Biochemist: The target is a dinitrogenase iron-molybdenum cofactor biosynthesis domain-containing protein from Bradyrhizobium.

Target sequence: MKIDSTTFGTITIDGKTYEHDVVVRLSGEIVKRKKKLSKKLHGTSHVLSEDEARFLFERGCDQVVIGSGQMGNVHLSPEAEAYFERKGCEVLLKPTPEAIQMFNRSRARRIGLFHVTC

Starting minibinder: GLEKLKKLLTKEQWNAFLEIRKFLIEKKKNGSAKKKIDKKAMKKFMREFYDKAKANNLMTKEVNYLISLYSDYL

Computed backbone of the complex, before any changes:
């Protein structure tokens, strides 16, 4: 599978364009990001909550690639960061245009979270 | 900040900005909005708006506020 491109508010994966934030599972399945898990706890989807980290994590995941938006505004709460550390899952956090390239080049068992706006 | 933005936009674009901003504020505050907005049209406007603001170095507090509201909504 290949993440083709991203613009403000979009991401294109295997020729299909999504107009919302996406999660790329270990299987390659594309699902919609569950922003409410962070918004309910932190008041914004730009601070990733522990609950959202639990939703993202899959058994056997070595790496989570996080696209933090076109302006790089997403970051992990301390609790989310600690969660991935306890699971032995490396977090790679970059602005989304850079993160998609990183995801494509990675040979790890990885999941992706891609924030497509700011 | 808003005066420079207003000068940059057509009258139609400025009215859309005000309508979308009002809608997103109501959605965040109340969980619902009185007036419906076509989601496809809002996405197109916000993409064009972001590109125009960035190209003209107008990523001001007011512009970033709208972009953030939209980001949480989308």
């Amino acid at each position: 599978m290949k993440i083709d491109s991203t613009t403000f508010g979009t991401i294109t994966i295997d020729g299909k364009t999504y107009e919302h934030d996406v999660v790329v599972r270990l299987s390659g399945e594309i699902v919609k990001r569950k922003k409410k898990l962070s918004k309910k706890l932190h008041g914004t989807s730009h601070v990733l909550s522990e609950d959202e980290a639990r939703f993202l994590f899959e058994r056997g995941c070595d790496q989570v690639v996080i696209g933090s938006g076109q302006m790089g505004n997403v970051h992990l709460s301390p609790e989310a960061e600690a969660y991935f550390e306890r699971k032995g899952c490396e977090v790679l956090l970059k602005p989304t245009p850079e993160a998609i390239q990183m995801f494509n080049r990675s040979r790890a068992r990885r999941i992706g979270l891609f924030h497509v706006t700011c | 900040g808003l005066e420079k933005l207003k000068k940059l936009l057509t009258k139609e674009q400025w009215n859309a900005f005000l309508e979308i901003r009002k809608f997103l504020i109501e959605k965040k505050k109340n969980g619902s909005a009185k007036k419906k907005i076509d989601k496809k049209a809002m996405k197109k406007f916000m993409r064009e708006f972001y590109d125009k603001a960035k190209a003209n170095n107008l990523m001001t507090k007011e512009v970033n506020y709208l972009i953030s509201l939209y980001s949480d909504y989308l």

Structural biologist: All structures and effects on binding here are computed predictions, not laboratory measurements.

Biochemist: The first mutant carries K43R, I67Q and S68A. Binder K43 forms a salt bridge with target E19, I67 packs against target F8 and C118, and S68 grazes target H46 and C118. What happens?

Structural biologist: The combination is computed to be strongly unfavorable, with no reliable binding pose. Polar glutamine may suit the nonpolar F8 surface poorly, but the three effects can't be separated.

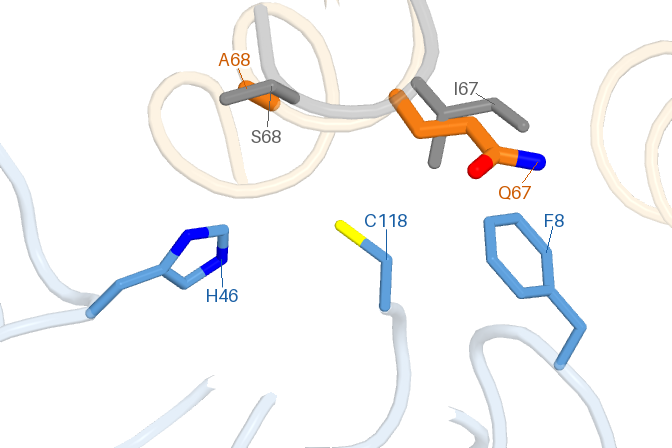
Binder replacements I67Q and S68A near target F8, H46 and C118, with old side chains gray, new ones orange and target residues blue. These views use one predicted model apiece and draw its polar contacts as dashes; the text follows the consensus of the predictions, so the two can differ.

Biochemist: What about N57G with I67L? Binder N57 sits in a loop with no lasting target contact, while I67 lies against target F8 and C118.

Structural biologist: This is computed to be favorable and becomes the running best. L67 keeps both contacts, and G57 makes none. Leucine may fit better, or glycine may ease the loop's turn.

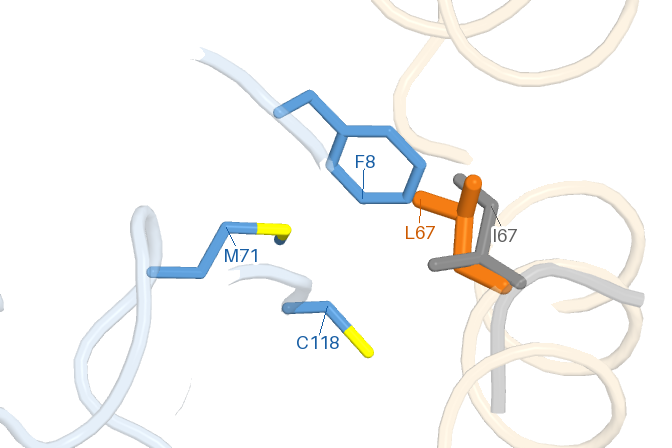
I67L beside target F8, M71 and C118.

Biochemist: Next come R47K, S71Q and D72S. Binder R47 now only brushes target T7 and F8. S71 hydrogen-bonds to target T117 and the C118 backbone, D72 to target T44 and S45, and their backbones bond to target K35 and K39, respectively.

Structural biologist: They are computed to be highly unfavorable. K47 rests on target T7 and Q71 bonds to target S45, H115 and T117, but S72 scarcely reaches K39. The new bonds probably can't make up for the aspartate's lost network.

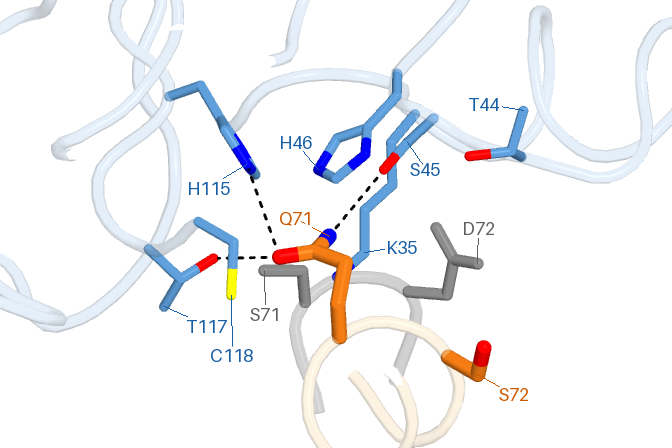
S71Q and D72S among target K35, T44, S45, H46, H115 and T117.

Biochemist: And K43E, L67R and S71E? These replace the binder's salt bridge to target E19, its leucine on target F8 and C118, and its serine bonded to target T117.

Structural biologist: That mutant is computed to be very unfavorable, and no dependable pose emerges. E43 would face a like charge, and the other two put charges into closely fitted sites, so any could be responsible.

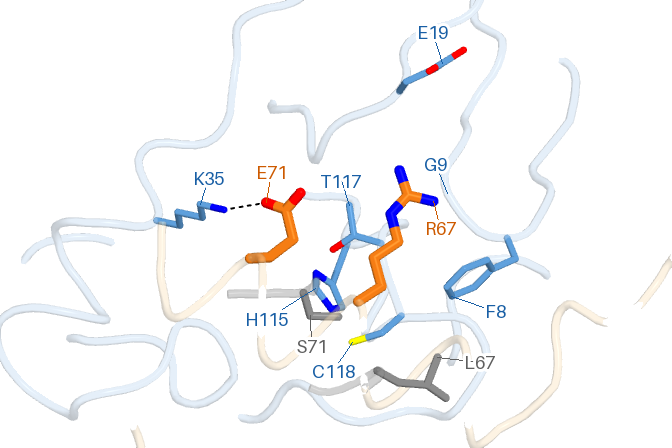
S71E and L67R near target F8, K35, T117 and C118.

Biochemist: Suppose we take K43D, S68N and D72T. Binder K43 pairs with target E19, S68 skims target H46 and C118, and D72 bonds to target T44 and S45.

Structural biologist: The effect is computed to be strongly unfavorable, leaving the placement uncertain. Repulsion from E19 and loss of the carboxylate at binder position 72 are both plausible causes.

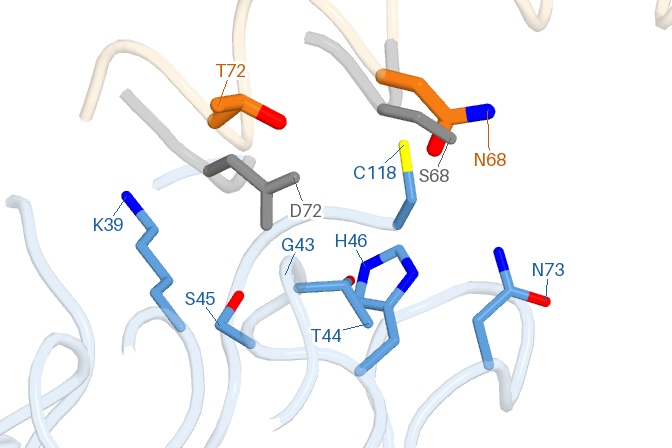
D72T and S68N near target K39, T44, S45, H46 and N73.

Biochemist: How do Y50S and S71Q fare? Binder Y50 packs on target F8 and M71, and S71 bonds to target T117 and C118.

Structural biologist: The pair is computed to be highly unfavorable, without a trustworthy pose. Serine can't cover what the ring did, and glutamine may crowd a small polar site.

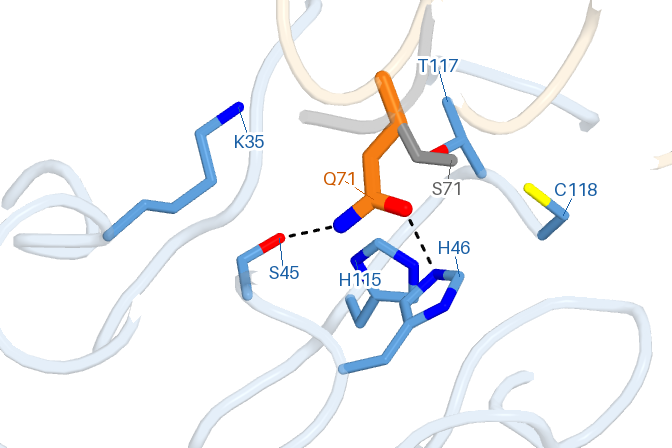
S71Q near target S45, H46, H115, T117 and C118.

Biochemist: What does Y70V do alone? The binder's tyrosine lies against target F8 and T117.

Structural biologist: It is computed to be unfavorable by a wide margin. V70 holds no steady contact, and binder K43 trades its salt bridge with target E19 for a bond to that residue's backbone. Valine seems too short to span the gap an aromatic ring fills.

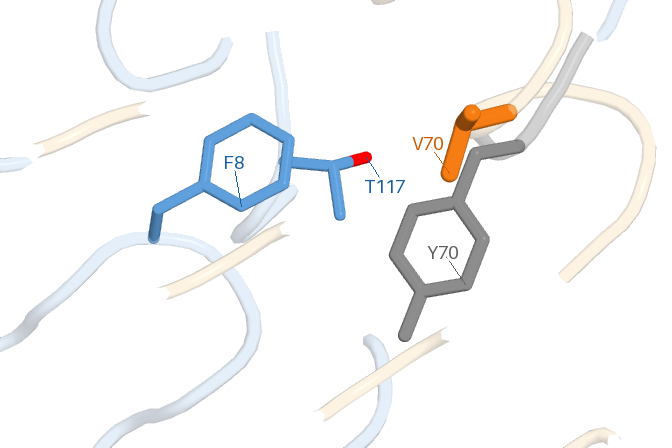
Y70V beside target F8 and T117.

Biochemist: Now S68L with Y70K. Binder S68 lightly touches target H46 and C118, and Y70 covers target F8 and T117.

Structural biologist: Together they are computed to be very unfavorable, and the binder finds no convincing position. Lysine has length but no flat face to offer F8, which may matter, though leucine could contribute.

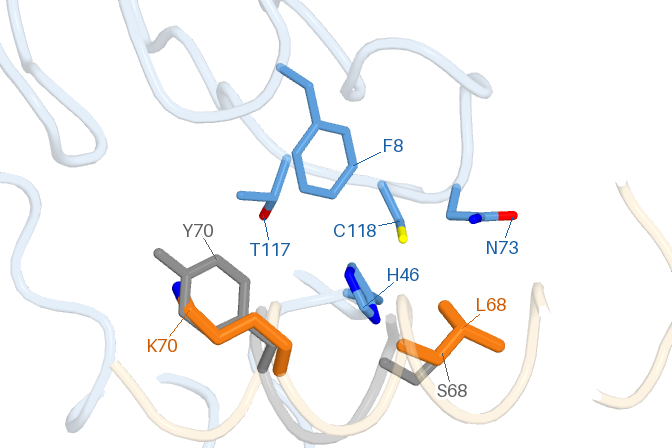
S68L and Y70K near target F8, H46, N73, T117 and C118.

Biochemist: And L66F? That leucine, in the binder's fourth helix, has no persistent target contact.

Structural biologist: The replacement is computed to be favorable and joins the running best. F66 has no steady target contact either, so the interface doesn't explain the gain. It might improve the binder's internal packing.

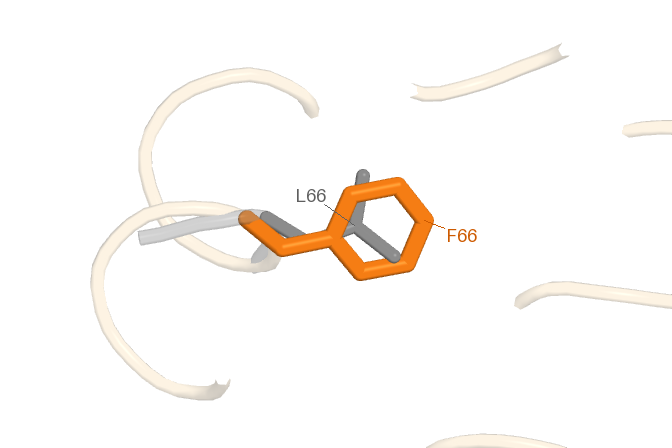
L66F, with no target residue close enough to be drawn.

Biochemist: What about Y50D and L67V? Binder Y50 meets target F8 and M71, while L67 meets target F8 and C118.

Structural biologist: They are computed to be strongly unfavorable. V67 keeps both partners, but D50 touches only F8, and binder M59 also loses target M71. Swapping a ring for a small charged group probably leaves that methionine poorly covered.

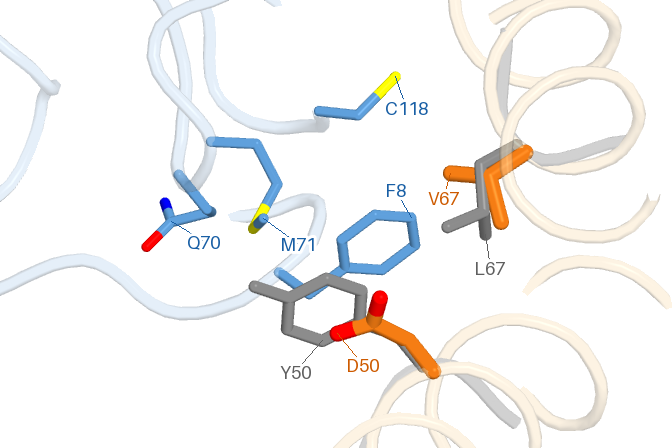
L67V and Y50D near target F8, Q70, M71 and C118.

Biochemist: Then L67M and S71N? Binder L67 sits on target F8 and C118, and S71 bonds to target T117 and the C118 backbone.

Structural biologist: This mutant is computed to be highly unfavorable. M67 retains its contacts, and N71 bonds to target S45, H46, H115 and T117. However, binder Y70 loses target T117, and binder D72 loses a bond to S45. The larger asparagine may displace its neighbors.

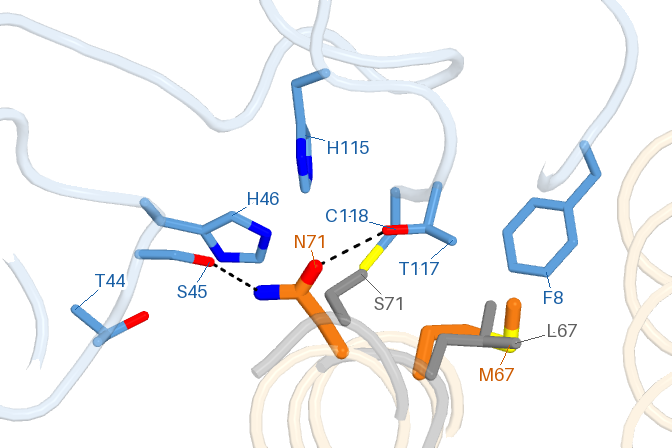
S71N and L67M near target F8, S45, H46, H115, T117 and C118.

Biochemist: Consider K28E with D72S. Binder K28, in the second helix, grazes target G43, while D72 bonds to target K39, T44 and S45.

Structural biologist: The result is computed to be unfavorable. E28 has no stable contact, and S72 bonds only to target K39. Letting go of the T44 and S45 loop is the likelier cost.

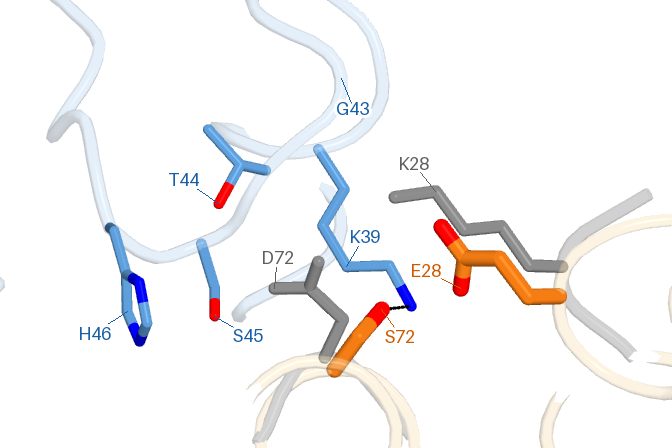
D72S and K28E near target K39, G43, T44 and S45.

Biochemist: What of Y50F, N64M and L74Q? Binder Y50 packs on target F8 and M71, N64 just reaches M71, and the terminal L74 brushes target residues including E19, K35 and T117.

Structural biologist: The set is computed to be favorable, and all three enter the running best. F50 keeps its partners and adds target Q70, binder M64 and K54 now pack on target M71, and Q74 stays peripheral. A more nonpolar enclosure for M71 may be the benefit, though no single replacement can be credited.

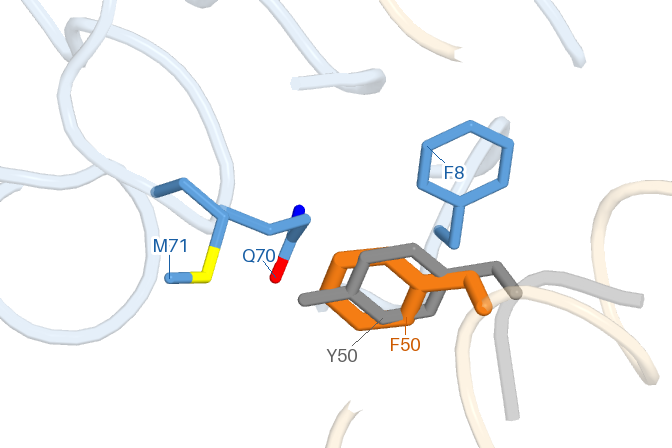
Y50F beside target F8, Q70 and M71.

Biochemist: And Q74T? The binder's glutamine makes only glancing contact with target E19, K35 and T117.

Structural biologist: It is computed to be essentially neutral, so Q74 stays. T74 gains a hydrogen bond to K35, but at a chain end such a bond may be worth little against competing water.

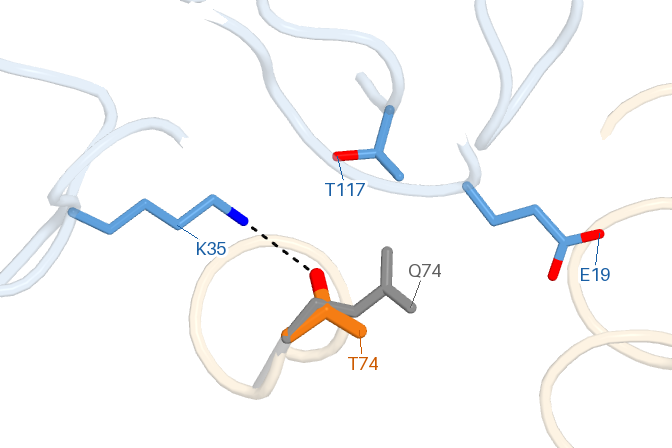
Q74T near target E19, K35 and T117.

Biochemist: How about S68A, Y70W and Q74R? Binder S68 now bonds to target N73, Y70 packs on target F8 and T117, and Q74 skims target E19, K35 and T117.

Structural biologist: These are computed to be about neutral and aren't kept. A68 loses the bond, while W70 preserves both contacts, suggesting another large ring can serve. R74 forms a salt bridge with target D21 but approaches the positive K35, so gains and losses may cancel.

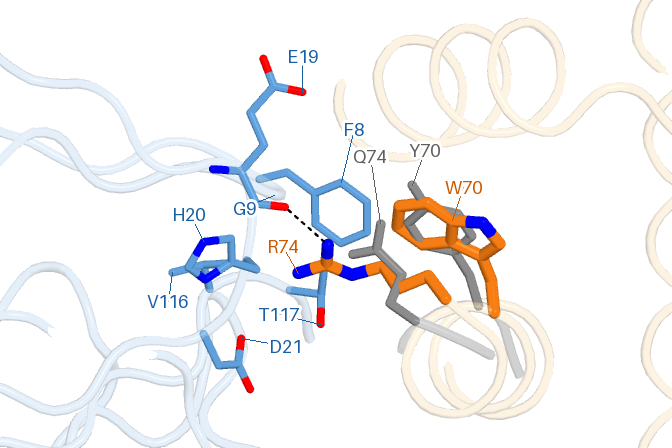
Q74R and Y70W near target F8, E19, D21 and T117.

Biochemist: What does D72S do by itself? The binder's aspartate packs on target T44 and bonds to T44 and S45, with its backbone bonded to target K39.

Structural biologist: It is computed to be strongly unfavorable. Only the backbone bond survives, and binder S71 loses its bond to target C118. The carboxylate appears to anchor this end of the helix by accepting several hydrogen bonds, which serine can't reproduce.

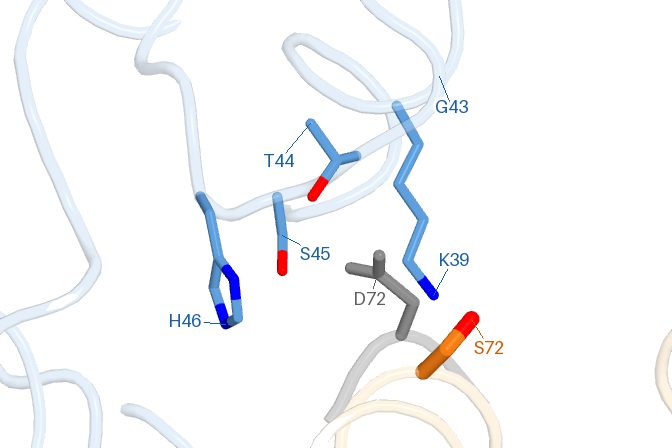
D72S beside target K39, T44 and S45.

Biochemist: And L67A with S71D? Binder L67 covers target F8 and C118, and S71 bonds to target T117 and the C118 backbone.

Structural biologist: The pairing is computed to be very unfavorable, with no credible pose. Alanine could leave a gap, and aspartate lacks serine's hydrogen-bond-donating hydroxyl.

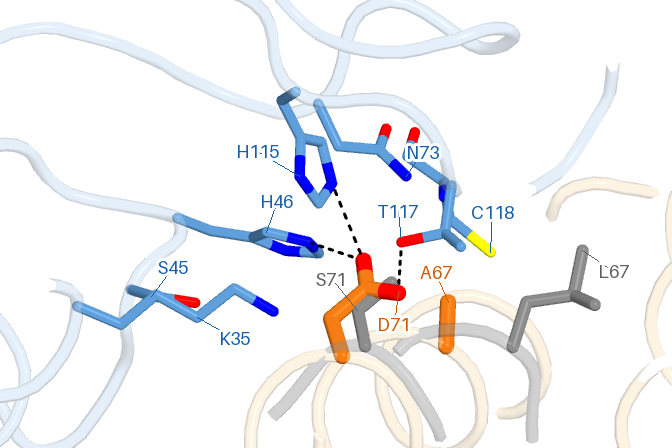
S71D and L67A near target K35, H46, H115, T117 and C118.

Biochemist: What about R47W, F50V and S68L? Binder R47 brushes target T7 and F8, F50 packs on target F8, Q70 and M71, and S68 bonds to target N73.

Structural biologist: This is computed to be unfavorable. W47 packs on target F8, T10 and E19, and L68 on target H46, N73 and C118. Yet V50 reaches only F8, binder L67 loses F8, and binder Y70 loses T117. Added bulk at the edges apparently doesn't compensate for thinner central packing.

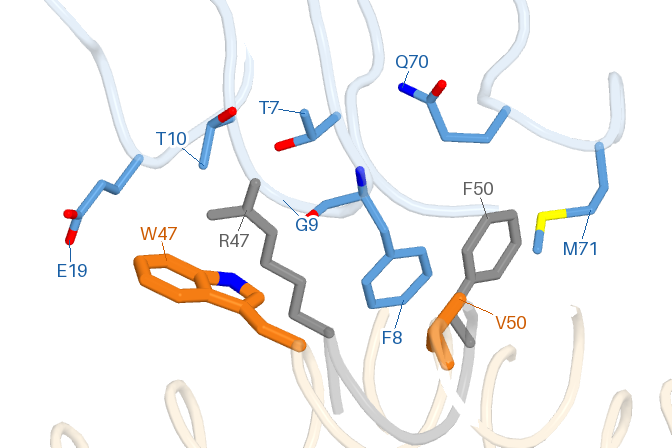
R47W and F50V near target F8, T10, E19, Q70 and M71.

Biochemist: Which design comes out best overall?

Structural biologist: The one carrying Y50F, N57G, N64M, L66F, I67L and L74Q. It is computed to be far more favorable than the start, with a confidently predicted interface.

Final sequence: GLEKLKKLLTKEQWNAFLEIRKFLIEKKKNGSAKKKIDKKAMKKFMREFFDKAKANGLMTKEVMYFLSLYSDYQ

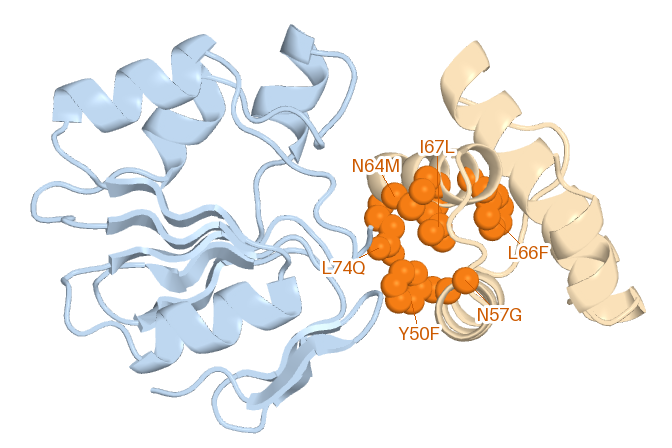
The final complex, with the target pale blue, the binder pale orange and side chains that differ from the start as orange spheres.

Biochemist: So what does this target want from a binder?

Structural biologist: The predictions favor nonpolar cover for two target residues: F8, met by binder M46, F50, L67 and Y70, and M71, met by binder F50, K54, M59 and M64. That suggests aromatic rings at binder positions 50 and 70 and leucine at 67. Alongside, they favor a small serine at 71, bonding to target T117 and C118, an aspartate at 72 for target T44 and S45, and a lysine at 43 opposite target E19. Phenylalanine at 66 helps indirectly, while 74 tolerates variety.

They disfavor shrinking the ring at binder position 70 or trading the aspartate for serine, both shown by single replacements. Combined replacements also argue, less cleanly, against small residues at 50, polar or charged ones at 67, larger ones at 71 and acids at 43. Extra hydrogen bonds bring no predicted gain when the central contacts suffer.